Side-chain substitutions in a nanobody against the bacterial UPF0235 protein B5V00_15990

The nanobody covered a mostly helical surface of the UPF0235 protein B5V00_15990. Leucine, phenylalanine and tyrosine side chains formed a nonpolar patch there, accompanied by lysine, arginine and glutamate and bordered by loops.

Target sequence: MPCLQSTADGVVLAILVQPRASRNQLVGMQGNELKVRLTSPPVEGAANKLCGRFFSKLFGIARGQVELIAGDKSRHKRLLLHGVSESDARRVLSEYLPSDS

Starting nanobody: EVQLVESGGGLVQPGGSLRLSCAASGFSFSDDPFIGWVRRAPGKGEELVARIVPSLDLTSYADSVKGRFTISADISKNTAYLQMNSLRVEDTAVYYCAKAKGGRLSSPDDYDYWGQGTLVTVSS

Residues are numbered sequentially along each chain, not by an antibody scheme. All structures and effects on binding were computed rather than measured, and may be mistaken.

In the starting model, the binder's CDR2 loop laid Leu56 and Leu58 against target Phe54 and its neighbours. In CDR1, Asp32 formed a salt bridge with target Arg53 and Phe34 rested on target Lys57, which also made a hydrogen bond to the backbone of CDR3.

1. Changing binder glycine 103 to asparagine was predicted to be harmless but no improvement, and the starting design was kept. Glycine at this CDR3 position had only grazed target Gly60. Asparagine lay against Gly60 and Lys57 and formed hydrogen bonds to Lys57 and the backbone of target Ile61. These bonds may only have repaid the cost of stripping water from the polar groups.

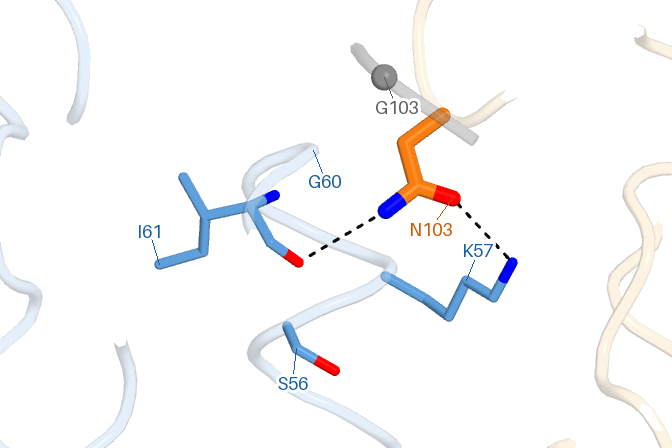
Glycine 103 to asparagine, with the old residue gray, the new one orange, and target Ser56, Lys57, Gly60 and Ile61 blue. These views use one predicted model apiece and draw its polar contacts as dashes; only those that persist from model to model count as bonds in the text.

2. Proline 33 to isoleucine, together with glycine 103 to aspartate, gave a better predicted binder, and both were carried forward. Aspartate formed a salt bridge with target Lys57, while isoleucine in CDR1 brushed that lysine where proline had made no lasting contact. Binder Ser55 lost its hydrogen bond to target Arg53. Charge pairing was a plausible source of the gain, although neither substitution was tried alone.

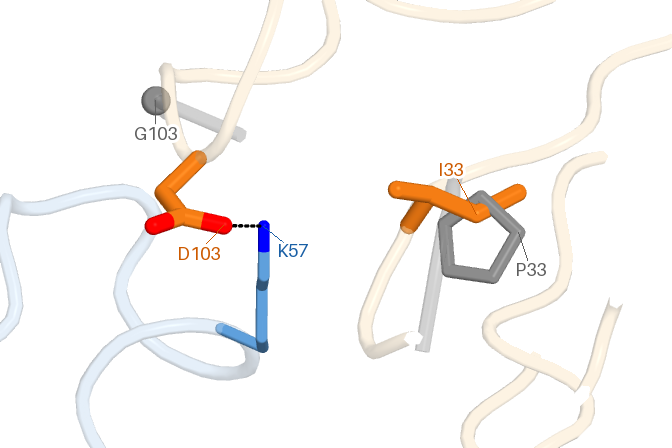
Glycine 103 to aspartate and proline 33 to isoleucine beside target Lys57, with the old binder laid onto the new pose.

3. With binder leucine 58 changed to tryptophan, predicted binding was greatly reduced. Leucine had nestled among target Phe54, Lys57, Leu58 and Tyr96, whereas the variant could not be placed reliably on the target. The indole ring was probably too bulky for this site.

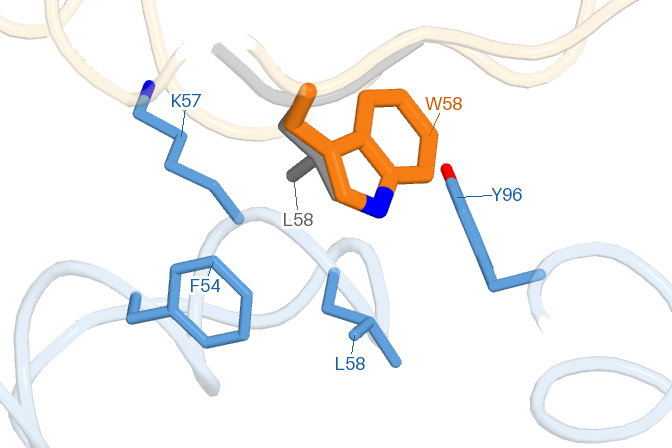
Leucine 58 to tryptophan, overlaid on the earlier pose, with target Phe54, Lys57, Leu58 and Tyr96.

4. The pair phenylalanine 34 to lysine and threonine 59 to methionine was predicted to be very harmful. Phenylalanine had leaned on target Lys57, and threonine in CDR2 had scarcely reached target Tyr96; the variant had no convincing binding position. One lysine may have repelled the other, but the methionine's share was unknown.

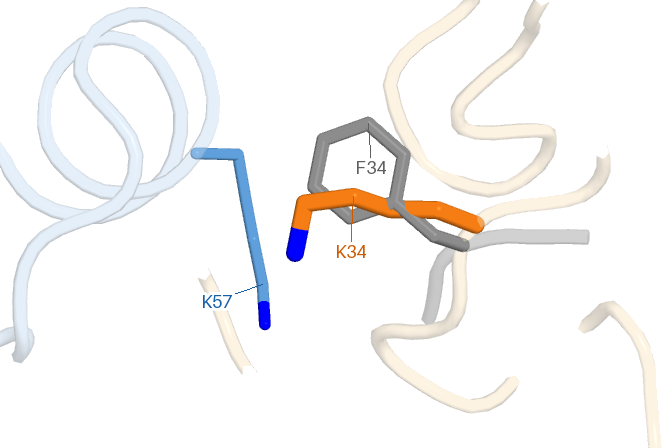
Phenylalanine 34 to lysine beside target Lys57.

5. Aspartate 32 to glutamine with threonine 59 to phenylalanine made a much poorer predicted binder. Aspartate had paired with target Arg53 and bonded through its backbone to target Lys57. The new complex was too uncertain for its contacts to be read. Loss of the negative charge could have been responsible, as could the added bulk at position 59.

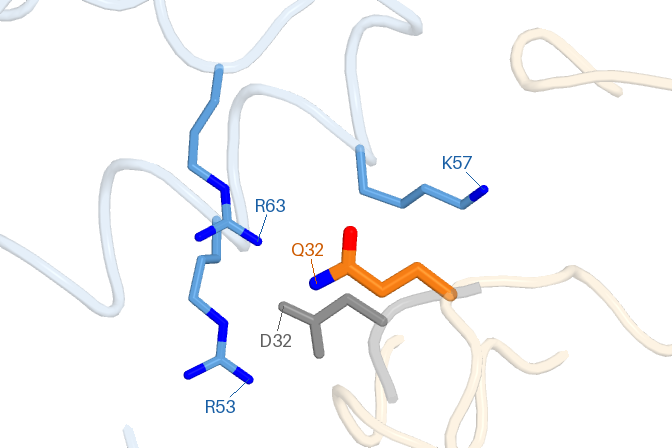
Aspartate 32 to glutamine with target Arg53, Lys57 and Arg63.

6. Phenylalanine 34 to tryptophan was expected to enhance affinity greatly, and this variant became the best design so far. Both rings lay against target Lys57, but the broader indole may have covered more of the lysine's hydrocarbon stem. Elsewhere, binder Asp57 gained a hydrogen bond to the backbone of target Asn24, while binder Arg51 and Ser60 lost contacts with target Tyr96.

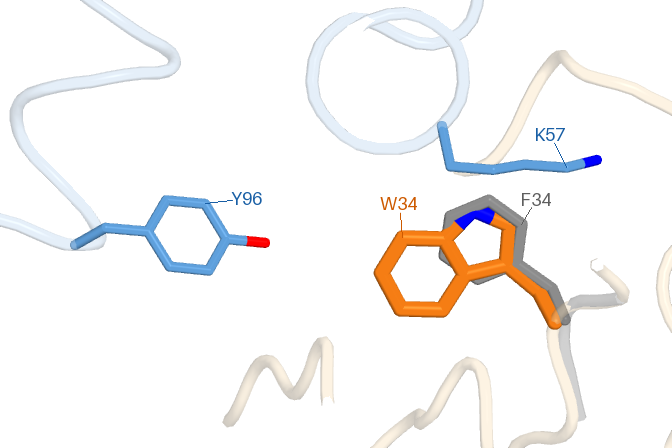
Phenylalanine 34 to tryptophan with target Lys57 and Tyr96.

7. When leucine 56 to asparagine was combined with leucine 58 to methionine, predicted binding was sharply reduced. Both binder leucines had touched target Phe54 and Lys57, and no dependable pose emerged without them. A polar amide and a more flexible chain presumably suited this nonpolar patch less well, though their effects could not be separated.

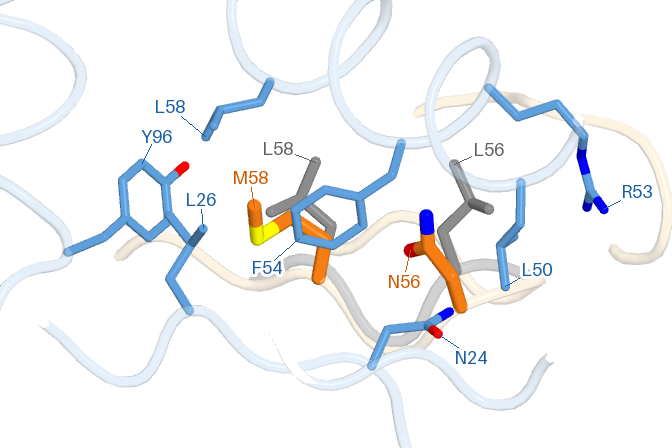
Leucine 56 to asparagine and leucine 58 to methionine, overlaid on the earlier pose, near target Asn24, Arg53, Phe54, Leu58 and Tyr96.

8. Binder leucine 58 to phenylalanine was predicted to be very harmful. The ring still met target Phe54, Leu58 and Tyr96, but no longer Lys57. Binder Leu56 also parted from target Phe54, and hydrogen bonds to target Asn24 and Glu95 disappeared. Together with trial 3, this suggested that an aromatic ring here disturbed the seating of CDR2.

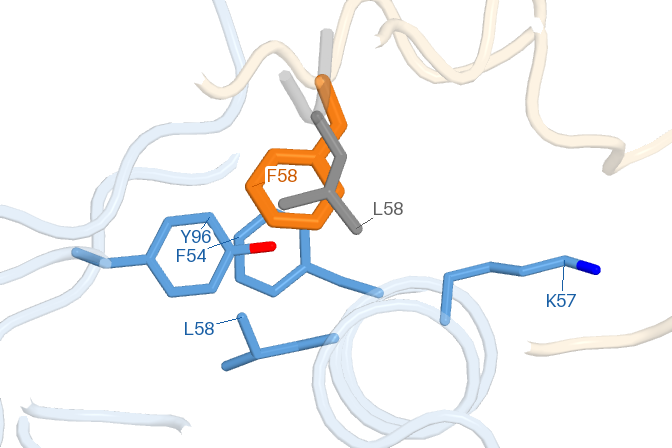
Leucine 58 to phenylalanine among target Phe54, Lys57, Leu58 and Tyr96.

9. Tryptophan 34 to methionine plus leucine 105 to tyrosine improved predicted binding, and both were retained. Methionine kept the contact with target Lys57. In CDR3, where leucine had made no steady contact, tyrosine lay on that lysine and bonded to its backbone. Binder Arg51 gained bonds to target Glu95 and Tyr96, and binder Val53 met Lys57, while binder Asp32 and Asp103 lost their bonds to it. This trial alone could not apportion the gain.

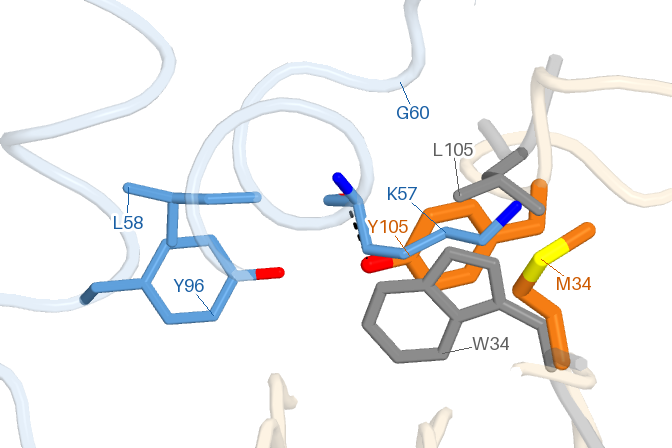
Leucine 105 to tyrosine and tryptophan 34 to methionine with target Lys57, Leu58, Gly60 and Tyr96.

10. Aspartate 57 to asparagine with leucine 58 to isoleucine left predicted binding essentially unchanged, and neither was adopted. Asparagine gave up the aspartate's hydrogen bonds to target Asn24 and only skimmed target Arg23. Isoleucine, the same size as leucine, preserved its contacts and added target Tyr96. Either both substitutions were tolerated or their effects cancelled.

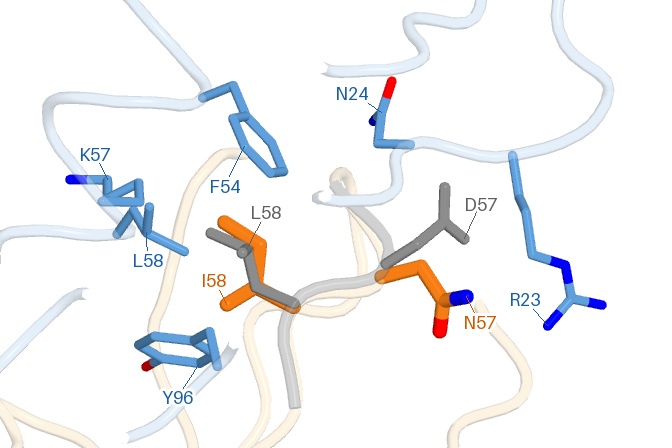
Leucine 58 to isoleucine and aspartate 57 to asparagine near target Arg23, Asn24, Phe54, Lys57, Leu58 and Tyr96.

11. Changing aspartate 103 to lysine was expected to reduce affinity substantially. Both residues sat against target Ile61 and Ala62, so the contacts did not explain the loss. Repulsion from nearby target Lys57 was a reasonable inference, consistent with the tolerance of glycine, asparagine and aspartate here.

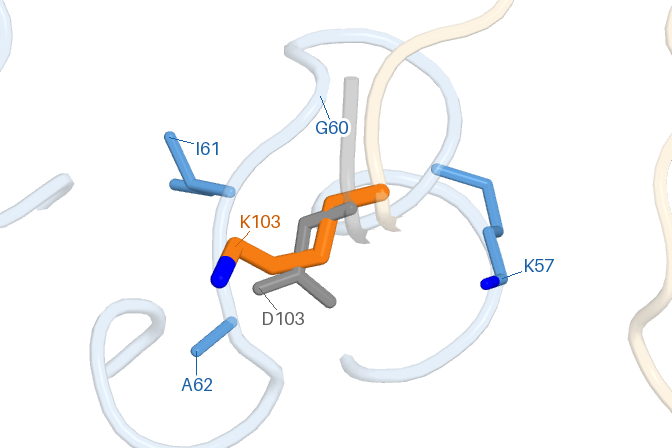
Aspartate 103 to lysine with target Lys57, Gly60, Ile61 and Ala62.

12. Valine 53 to isoleucine and aspartate 57 to glycine, both in CDR2, produced a far poorer predicted binder. Valine had touched target Lys57 and aspartate had engaged target Arg23 and Asn24, but the variant's placement was uncertain. Isoleucine may have crowded the lysine, or glycine may have loosened the loop.

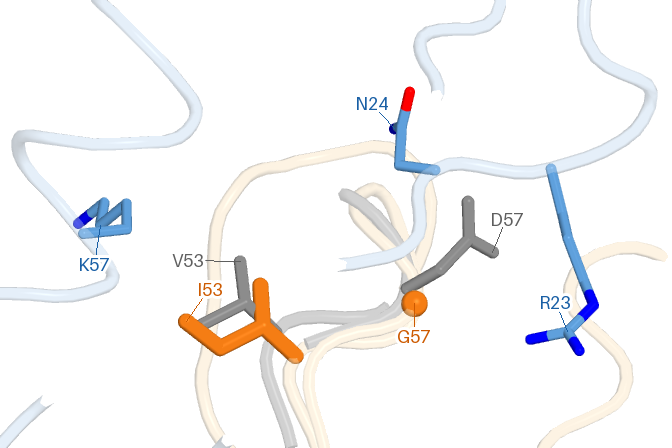
Aspartate 57 to glycine and valine 53 to isoleucine with target Arg23, Asn24 and Lys57.

13. Leucine 56 to glutamate, made alongside tyrosine 105 to glutamate, was predicted to be severely harmful. Leucine had covered target Arg53, Phe54 and Lys57, tyrosine had lain on Lys57, and no trustworthy complex was obtained after their replacement. Despite the positive charges nearby, carboxylates apparently could not stand in for nonpolar contact at one or both positions.

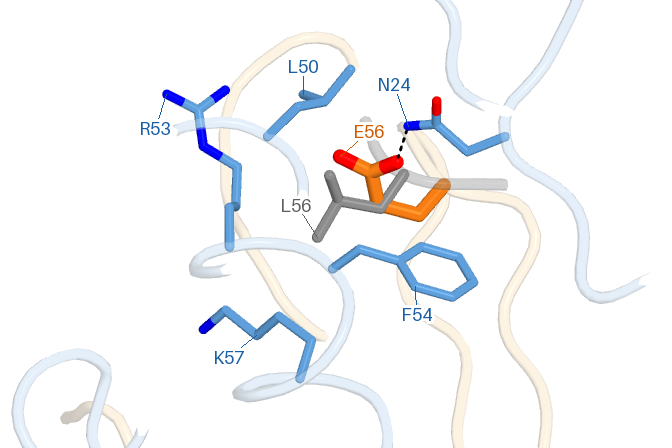
Leucine 56 to glutamate with target Asn24, Leu50, Arg53, Phe54 and Lys57.

14. After threonine 59 was changed to alanine, predicted binding was about the same, and threonine stayed. Each made only glancing contact with target Tyr96, which suggested that the threonine side chain contributed little.

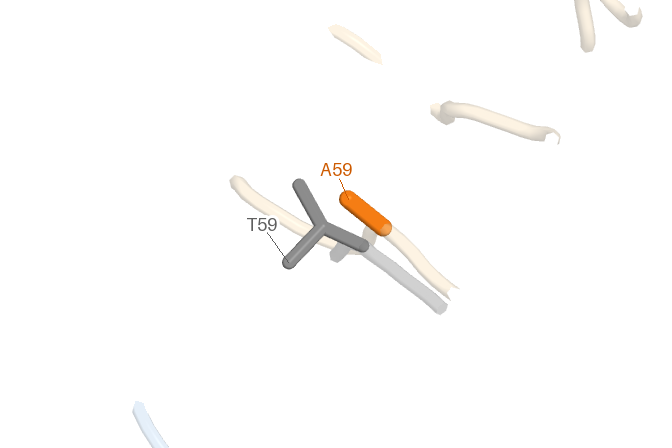
Threonine 59 to alanine, with no target residue close enough to be drawn.

15. Methionine 34 to tryptophan was predicted to be helpful and was carried forward. Tryptophan maintained the contact with target Lys57 and added a hydrogen bond to its backbone, which methionine's side chain cannot donate. Binder Asp32 regained its hold on Lys57 and the backbone of binder Thr59 bonded to target Tyr96, although binder Arg51 lost its bonds to Glu95 and Tyr96. This design differed from that of trial 6 only by Tyr105, so the tyrosine was also predicted to help in its own right.

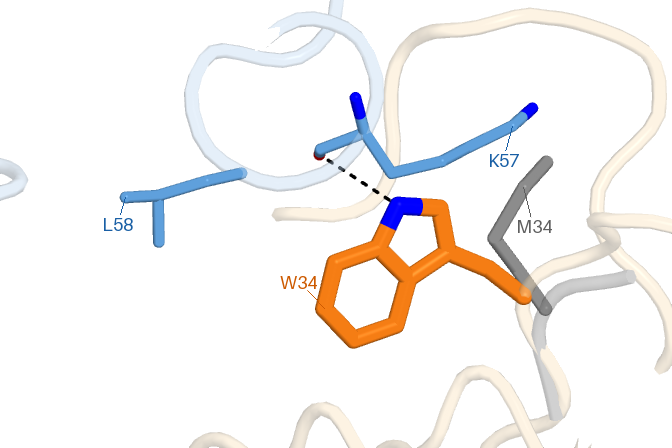
Methionine 34 to tryptophan with target Lys57 and Leu58.

16. Aspartate 32 to asparagine with aspartate 57 to glutamate greatly reduced predicted binding relative to the best design so far. Asparagine kept the contacts with target Lys57, but the salt bridge to target Arg53 became an ordinary hydrogen bond. Either acid at position 57 hardly reached target Arg23 and Asn24. The lost charge was the likelier cause, in keeping with trial 5, though it was never tested alone.

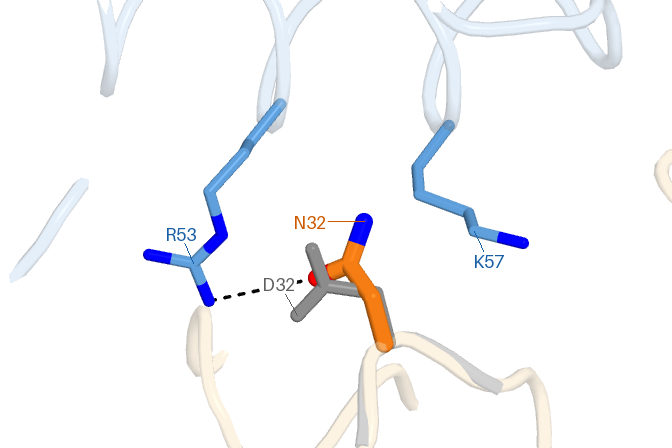
Aspartate 32 to asparagine with target Arg53 and Lys57.

The best design overall came from trial 15 and was a far better predicted binder than the start. It carried proline 33 to isoleucine, phenylalanine 34 to tryptophan, glycine 103 to aspartate and leucine 105 to tyrosine.

Final nanobody: EVQLVESGGGLVQPGGSLRLSCAASGFSFSDDIWIGWVRRAPGKGEELVARIVPSLDLTSYADSVKGRFTISADISKNTAYLQMNSLRVEDTAVYYCAKAKGDRYSSPDDYDYWGQGTLVTVSS

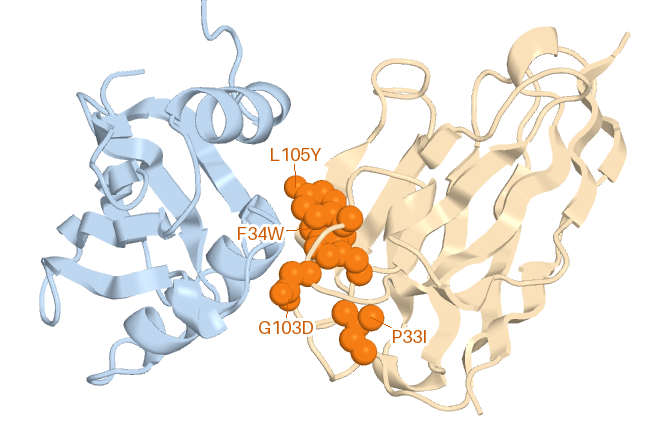
The final complex, with the target pale blue, the binder pale orange and side chains that differ from the start as orange spheres.

The predictions favored a binder that surrounded target Lys57, with nonpolar groups along the side chain and polar partners for its charge and backbone. Tryptophan was the preferred residue at binder position 34. Tyrosine was preferred at 105, where in the final model it lay on target Leu58 and Gly60 and bonded to the Leu58 backbone. Aspartates at binder positions 32 and 103 paired with target Arg53 and Lys57. In CDR2, the favored residues were aliphatic and of moderate size: Val53, Leu56, and leucine or perhaps isoleucine at 58, against target Phe54. Position 59 accepted threonine or alanine.

The predictions argued most directly against aromatic rings at binder position 58 and a positive charge at 103. On the weaker evidence of paired substitutions, they also disfavored a neutral amide at 32, lysine at 34, and polar or acidic side chains at 56.